# Fitting an antibody to a bacterial plasmid stabilization protein

How can one binder accommodate an exposed strand backbone, a patch of leucines and a helix bearing both acidic and basic side chains? This site on a bacterial plasmid stabilization protein poses that problem to an antibody Fv.

Target sequence: MKILFSKKAEKYLASLPPRIALHILDRIQKIPEGDIKPLSGRKGEYRLRMGKYRVLFFIEKEDIYVVKIDTRGDIYKH

Starting antibody: VH: QVQLKESGPDLVQPSQTLSLTCTVSGFSLTSSFIHWVRQPPGKGLEWVGTLFSETLIYYNSALKSRLSISRDTSKNQVFLKLSSLETEDTAMYYCTRISYDSDDDSPTYYWGQGTSVTVSS VL: DIQMTQTTSSLSASLGDRVTFSCRASQDDSDWLNWYQQKPDGTVKLLIFYISKLHSGVPSRFSGSGSGTDYSLTIANLEQEDFATYFCQQLQVSQVTFGSGTKLEIK

Modelled complex:
């Protein structure tokens, strides 16, 4: 099983405080553990939630492809 | 029991490529971060690079142009390759494991015994 | 890149003394600062993580403190096993930086 990161996901991780970024990375490595839900639409697309952070990924041939990482929009509405 | 064991040649010549292997047991590579760290004789510790995944790898900027780190999870091995060797690359080389232990946000650290590499003509 | 500075290369102390090691970061951008002990045989052991948290199995005579760019490790009531070299380390996603170390020698 491989875990592959998009450039967008890498850039976002580099913008975070290191303690938070490393915690997110640890949770990604433990997929399928955690708060994971499938996304409607495309098959094999999922969302991992960790506090205010959301990790979008898909699974192909048992490999995990991290597409992006962001914060939930409701945090920025205030 | 968690173990990390470094292996490779103990004597290499300048301009050659160093190839080191870290063989792990007692944990999963897919759930761990692996650092390579070196220590030149009589000097301090120097970070070489960190492997997070197959595509998320960071290198010491001073070494980056000569450095490659990879893993084979089916063999429980992490690899370090350092090309265009110089005598200043003489050091003890360590692999280390960092993993988070669940809910208390407490990291777990393990160090290998190290392997000695001498770069000399 | 971040630099970690340990200006003092060695300290001398006696059993039972209290000693403090200093470490300075070139930038204030991480609270993940660790302290390590390296014995003369090369064995490296984590003592403190996240500036002040004791790693499992580390005696309570060890403590860490600091904020911003200035960090300290303190050993109270020195014991014979404590004569070793002490390194600080700042951990980032894209880089890891060690200080040059401070050797603690018996007086």
């Amino acid at each position: 099983m491989k875990i592959l990161f998009s450039k967008k996901a890498e850039k976002y991780l580099a913008s975070l405080p290191p303690r938070i970024a490393l915690h997110i990375l640890d949770r990604i490595q433990k997929i399928p553990e955690g708060d994971i839900k499938p996304l409607s639409g495309r098959k094999g697309e999922y969302r991992l939630r960790m506090g205010k952070y959301r990790v979008l990924f898909f699974i192909e041939k048992e490999d995990i492809y991290v597409v992006k990482i962001d914060t939930r929009g409701d945090i920025y509405k205030h | 029991q968690v173990q990390l064991k470094e292996s490779g040649p103990d004597l290499v010549q300048p301009s050659q490529t160093l190839s080191l292997t870290c063989t792990v047991s007692g944990f999963s590579l897919t759930s761990s971060f692996i650092h390579w760290v070196r220590q030149p004789p009589g000097k301090g510790l120097e970070w070489v690079g960190t492997l997070f995944s197959e595509t998320l790898i960071y290198y010491n900027s001073a070494l980056k142009s000569r450095l490659s780190i990879s893993r084979d999870t089916s063999k429980n091995q992490v690899f370090l390759k350092l090309s265009s060797l110089e005598t200043e690359d003489t050091a003890m080389y360590y692999c280390t494991r960092i993993s988070y232990d669940s809910d208390d946000d407490s990291p777990t650290y393990y160090w290998g015994q190290g392997t000695s590499v001498t770069v000399s003509s | 890149d971040i630099q970690m500075t340990q200006t003092t290369s060695s300290l001398s102390a006696s059993l039972g003394d209290r000693v403090t090691f200093s470490c300075r970061a070139s930038q204030d951008d991480s609270d993940w600062l660790n302290w390590y002990q390296q014995k003369p045989d090369g064995t490296v052991k984590l003592l403190i993580f996240y500036i002040s948290k004791l790693h499992s199995g580390v005696p309570s005579r060890f403590s860490g403190s600091g904020s911003g760019t200035d960090y300290s490790l303190t050993i109270a009531n020195l014991e014979q096993e404590d004569f070793a070299t002490y390194f600080c380390q700042q951990l980032q996603v894209s880089q890891v930086t060690f200080g040059s170390g401070t050797k603690l020698e018996i007086k």

Numbering runs sequentially along each chain. At the start, the antibody's CDR-H2 loop lies along target strand K2–F5, CDR-H1 and CDR-H3 meet the target helix between L22 and K30, and the light chain covers target P18, R19 and L22.

All structures and outcomes here are computed, and none has been confirmed by experiment. Each candidate is built on and compared with the baseline, the best design so far.

## 1. Heavy-chain D104->S

Does heavy-chain D104->S make the complex less stable?

Prediction: No, it becomes more stable. Neither residue at this CDR-H3 position keeps a steady target contact. Elsewhere, heavy-chain Y58 reaches target E10 and A14, while backbone hydrogen bonds to target Q29 disappear. The benefit may be indirect, perhaps from removing a charge in an acidic loop. S104 joins the baseline.

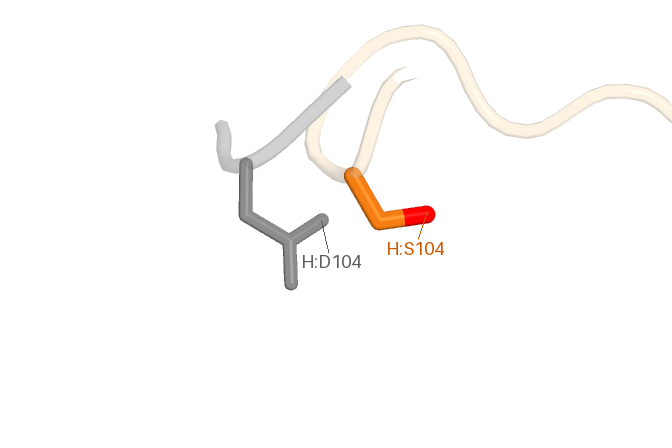
Heavy-chain D104->S, with the old side chain gray and the new one orange; target residues, blue in close-ups, are too distant to appear here. These views use one predicted model apiece and draw its polar contacts as dashes; the text goes by what most predictions agree on, which may be fewer bonds.

## 2. Heavy-chain F33->T and light-chain Q92->L

Do heavy-chain F33->T and light-chain Q92->L together hurt or help binding?

Prediction: They help. In CDR-H1, F33 rests against target L22, L25 and Q29, whereas the smaller threonine hydrogen-bonds to Q29. Backbone bonds from heavy-chain S32 and F52 to that glutamine return, and heavy-chain Y58 lets go. Light-chain position 92, in CDR-L3, only grazes target P18 before and P18 and L22 after.

A polar partner plausibly suits target Q29, but neither substitution is tested alone. Both carry forward.

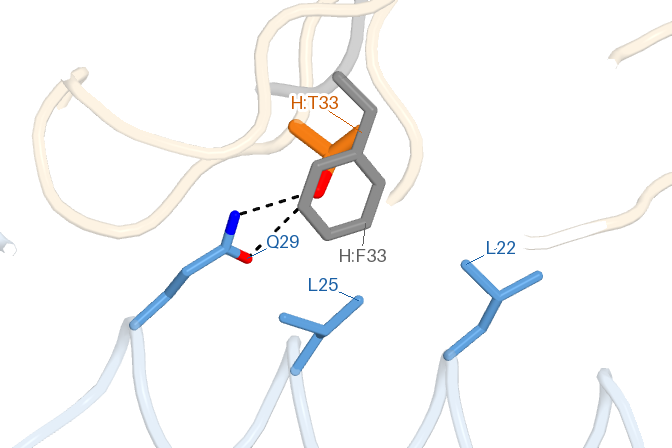
Heavy-chain F33->T beside target L22, L25 and Q29.

## 3. Heavy-chain Y100->I and D103->Y

Suppose you could order a variant with heavy-chain Y100->I and D103->Y. Does it bind better or worse than the baseline?

Prediction: Better. In CDR-H3, isoleucine keeps the old tyrosine's contact with target H23 but gives up D26 and K30. Position 103, previously unengaged, now lies against target R27 and K30 and hydrogen-bonds to the G34 backbone. Heavy-chain D101 gains a salt bridge to target K30, though it also nears the like-charged D26.

An aromatic ring can cover the long stems of arginine and lysine, which may contribute to this shared gain. Both substitutions are kept.

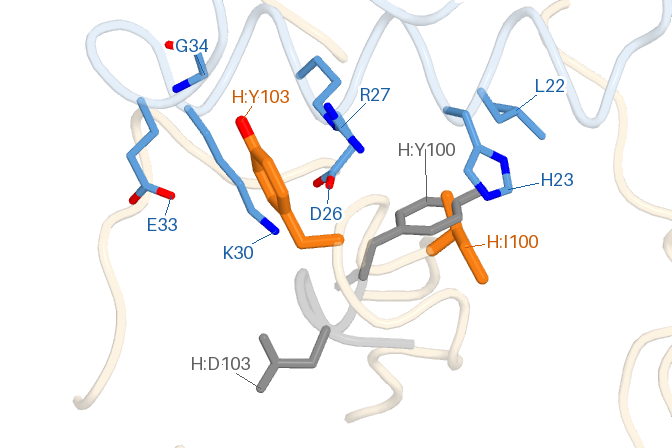
Heavy-chain Y100->I and D103->Y among target H23, D26, R27, K30 and G34.

## 4. Light-chain W32->R

If you introduce light-chain W32->R, what happens to binding?

Prediction: Binding decreases. Either CDR-L1 residue touches target L22, but heavy-chain I100 and S102 now leave target H23, and heavy-chain D101 loses its bridge to target K30. A flexible, positive side chain may be a poor replacement for a broad ring so near target R19. W32 stays.

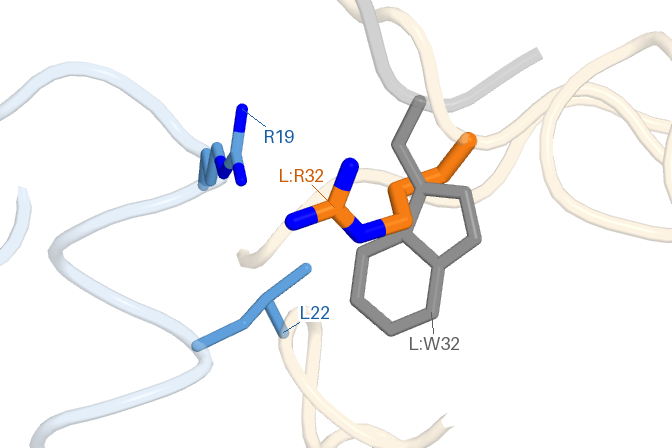
Light-chain W32->R near target R19 and L22.

## 5. Heavy-chain S53->M

Does heavy-chain S53->M destabilize the association?

Prediction: Yes, greatly. This CDR-H2 serine hydrogen-bonds to the backbone of target I3. Methionine still touches target I3 and F5 and reaches Q29, but that bond is gone, as are those from heavy-chain E54 and T55 to the same strand. Losing the hydroxyl and adding bulk probably unsettles the loop's fit. The baseline keeps serine.

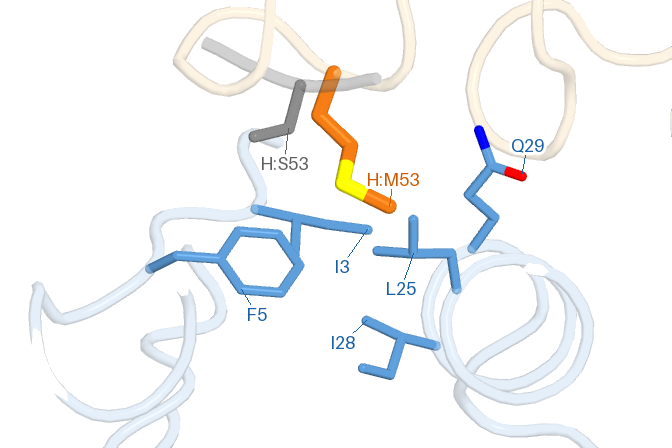
Heavy-chain S53->M with target I3, F5, L25, I28 and Q29.

## 6. Heavy-chain E54->P and light-chain L92->G

Does pairing heavy-chain E54->P with light-chain L92->G help or hurt?

Prediction: It hurts binding badly. Proline touches target K2 and L4 but lacks glutamate's hydrogen bond to the I3 backbone. Light-chain L92, which now sits against target P18, gives way to a glycine that only brushes P18 and L22. Proline's rigidity, the missing leucine side chain or both could be responsible. Neither substitution is kept.

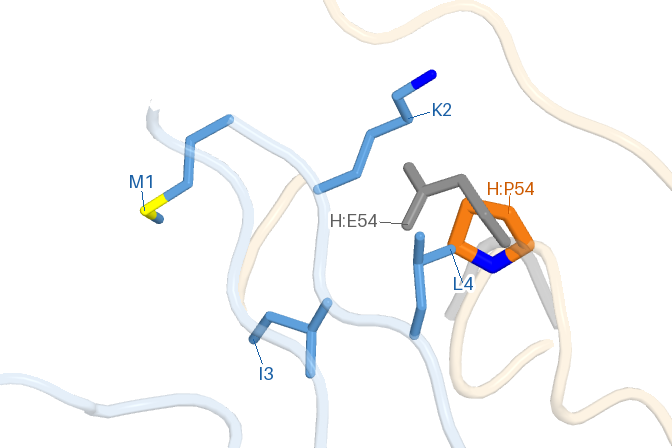
Heavy-chain E54->P along target M1, K2, I3 and L4.

## 7. Heavy-chain E54->D and light-chain L92->F

Would a candidate with heavy-chain E54->D and light-chain L92->F bind better or worse than the baseline?

Prediction: Worse. Aspartate preserves the contact with target K2 and the bond to I3, even adding a backbone-to-backbone bond there. Phenylalanine meets target P18 as leucine does. These contacts do not explain the drop, and the baseline stands.

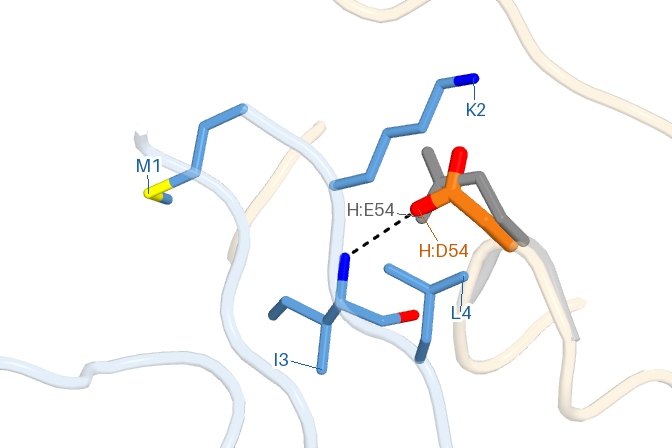
Heavy-chain E54->D beside target residues M1 through L4.

## 8. Light-chain S30->E

What happens to binding when you introduce light-chain S30->E?

Prediction: It stays about the same. Both CDR-L1 residues touch target P18. Light-chain D31 loses its salt bridge to target R19, while light-chain W32 shifts from target L22 to R19. This edge of the interface seems to tolerate some rearrangement, but with no clear gain, S30 remains.

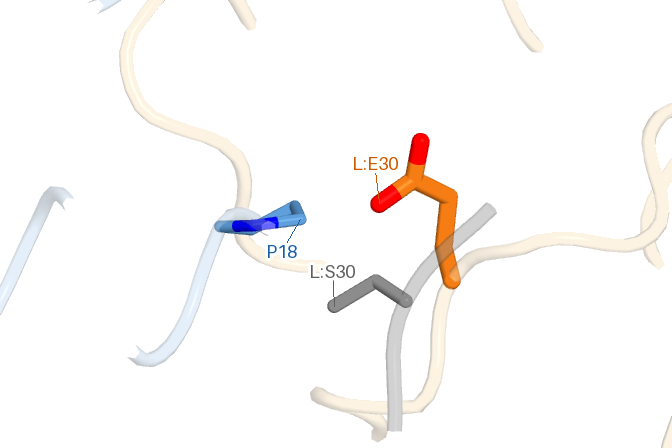
Light-chain S30->E next to target P18.

## 9. Heavy-chain T33->W and Y103->V

Do heavy-chain T33->W and Y103->V make the complex less stable?

Prediction: Yes, far less stable. Tryptophan trades threonine's hydrogen bond to target Q29 for contact with L22. Valine holds none of tyrosine's contacts with target R27, K30 and G34. Heavy-chain D105 finds a salt bridge to target R27, apparently too little to compensate. Either substitution could dominate the loss, and both are dropped.

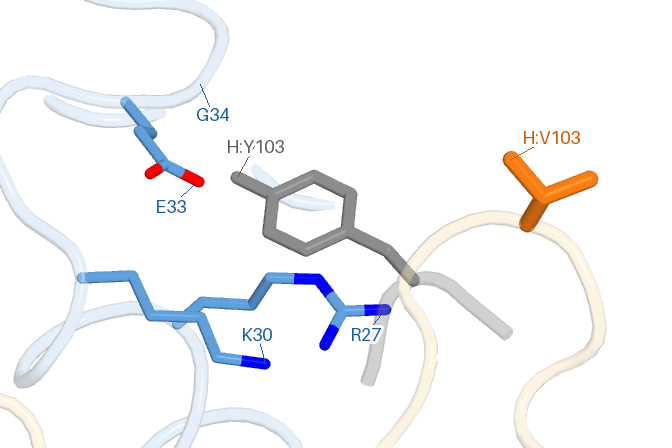
Heavy-chain Y103->V facing target R27, K30, E33 and G34.

## 10. Heavy-chain T30->E and T55->Y

Is binding helped or hurt by heavy-chain T30->E with T55->Y?

Prediction: It is hurt severely. Position 30, in CDR-H1, touches target M1 either way. In CDR-H2, tyrosine keeps target L4 and adds K2 but forfeits threonine's bond to the F5 backbone. Heavy-chain E54 also loses its bond to target I3. A large ring disturbing the fit along the strand is a plausible cause, though the substitutions are not separated. Both threonines stay.

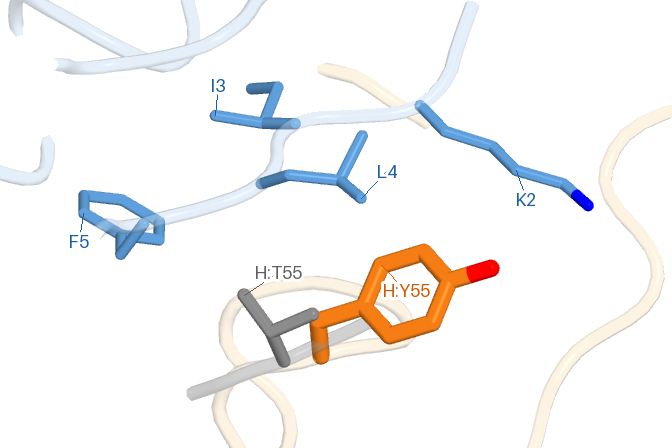
Heavy-chain T55->Y along target K2, I3, L4 and F5.

## 11. Heavy-chain E54->V and light-chain S30->M

If you order heavy-chain E54->V with light-chain S30->M, should you expect better or worse binding?

Prediction: Far worse. In the baseline, heavy-chain E54 engages target K2 and I3, and light-chain S30 touches target P18. The candidate cannot be placed reliably on the target, so its contacts are unknown. Valine's inability to form side-chain hydrogen bonds may matter, but methionine could contribute too. Neither is adopted.

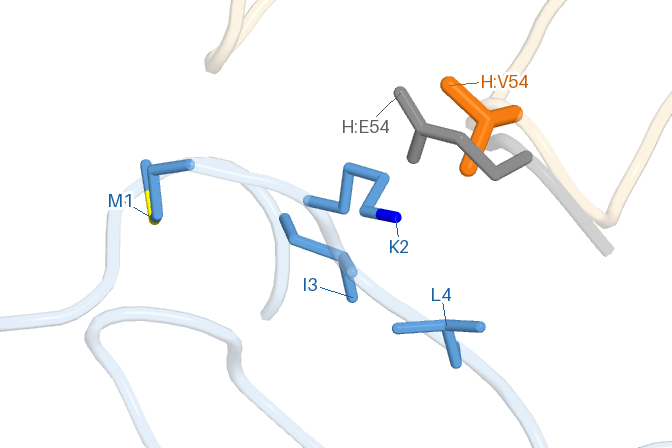
Heavy-chain E54->V with target M1, K2, I3 and L4.

## 12. Heavy-chain S53->L

How does binding respond to heavy-chain S53->L?

Prediction: It falls sharply. No dependable binding arrangement emerges. Like methionine, leucine is bulkier than serine and has no hydroxyl to offer the target I3 backbone. Together, these single substitutions suggest that a small polar residue fits here, despite the hydrophobic target I3 and F5 nearby. S53 is retained.

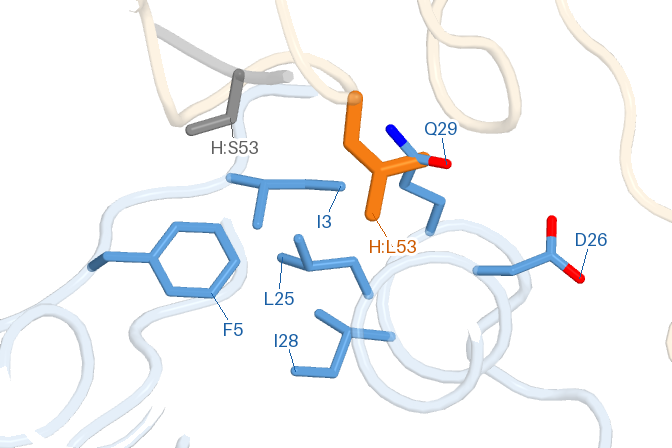
Heavy-chain S53->L laid onto the baseline's pose, near target I3, F5, L25 and Q29.

## 13. Heavy-chain Y103->D and light-chain D29->V

Do heavy-chain Y103->D and light-chain D29->V weaken the association?

Prediction: Yes, it weakens. Aspartate forms a salt bridge with target R27 but gives up tyrosine's coverage of R27 and K30 and its bond to G34. In CDR-L1, valine loses a faint contact with target P18. The ring may be worth more than the charge pair, although the light-chain change clouds that inference. The baseline is unchanged.

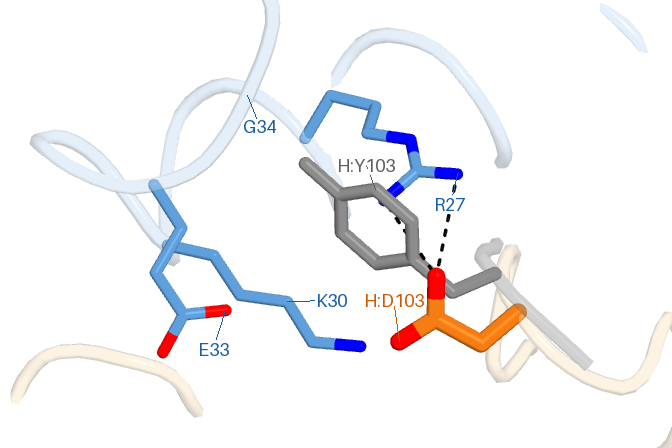
Heavy-chain Y103->D beside target R27, K30, E33 and G34.

## 14. Heavy-chain D105->S

Does heavy-chain D105->S help or hurt binding?

Prediction: It hurts. This CDR-H3 aspartate forms a salt bridge with target R19 and a hydrogen bond to H23, while serine holds neither. The bridge from heavy-chain D101 to target K30 also disappears. The same substitution is favorable at neighboring position 104, probably because that aspartate has no target partner to lose. D105 stays.

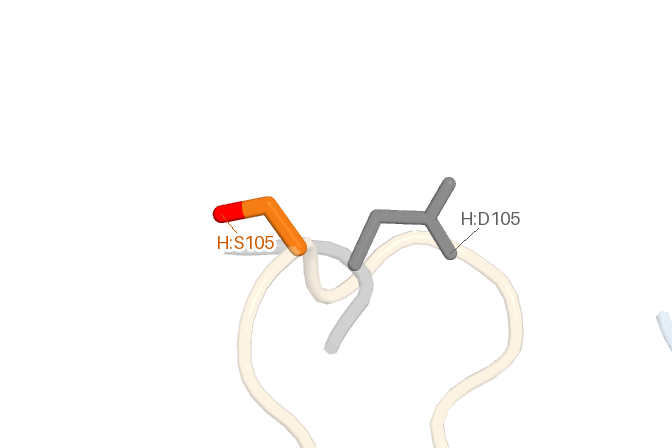
Heavy-chain D105->S, with the old binder laid onto the new pose and no target residue near enough to draw.

## 15. Heavy-chain S53->L and T55->F

Does a candidate with heavy-chain S53->L and T55->F bind better or worse than the baseline?

Prediction: Far worse. Its placement is too uncertain to read contacts from. Both substitutions remove hydroxyls from residues that bond to the target backbone at I3 and F5. Since S53->L is already very damaging alone, phenylalanine's share is unknown. Neither is kept.

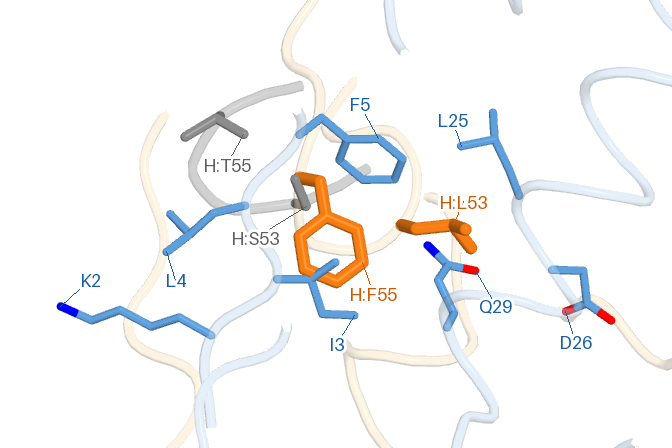
Heavy-chain S53->L and T55->F laid onto the baseline's pose, near target K2, I3, L4 and F5.

## What this target wants

The best design is candidate 3, carrying heavy-chain F33->T, Y100->I, D103->Y and D104->S with light-chain Q92->L. It is predicted to bind far better than the start, through a confidently modelled interface.

Final antibody: VH: QVQLKESGPDLVQPSQTLSLTCTVSGFSLTSSTIHWVRQPPGKGLEWVGTLFSETLIYYNSALKSRLSISRDTSKNQVFLKLSSLETEDTAMYYCTRISIDSYSDSPTYYWGQGTSVTVSS VL: DIQMTQTTSSLSASLGDRVTFSCRASQDDSDWLNWYQQKPDGTVKLLIFYISKLHSGVPSRFSGSGSGTDYSLTIANLEQEDFATYFCQQLLVSQVTFGSGTKLEIK

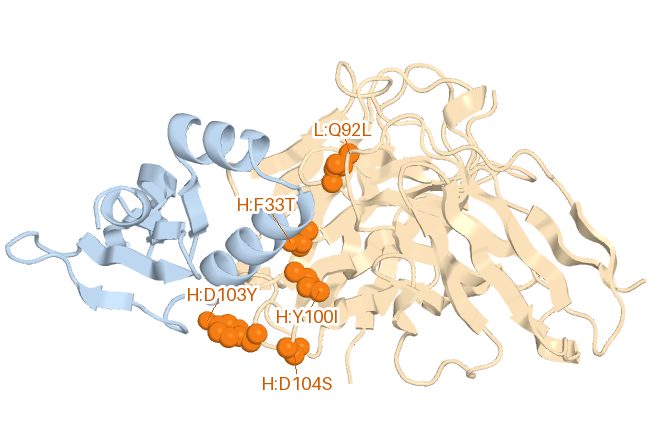
The final complex, with the target pale blue, the binder pale orange and side chains that differ from the start as orange spheres.

Along the target strand, the predictions favor hydrogen bonding to the I3 and F5 backbone, through a small serine at heavy-chain 53, glutamate at 54 and threonine at 55.

Along the helix, they favor heavy-chain T33 as a polar partner for target Q29, I100 against target H23 and aromatic Y103 across target R27 and K30, though this evidence comes from paired substitutions. They also prefer an acid at heavy-chain 105, facing target R19, and neutral serine at 104. Light-chain W32 and L92 supply hydrophobic cover near target L22 and P18.

The predictions argue against bulky hydrophobic residues or proline at heavy-chain 53–55, against arginine at light-chain 32, and against giving up hydrogen bonds to the strand for extra side-chain contact.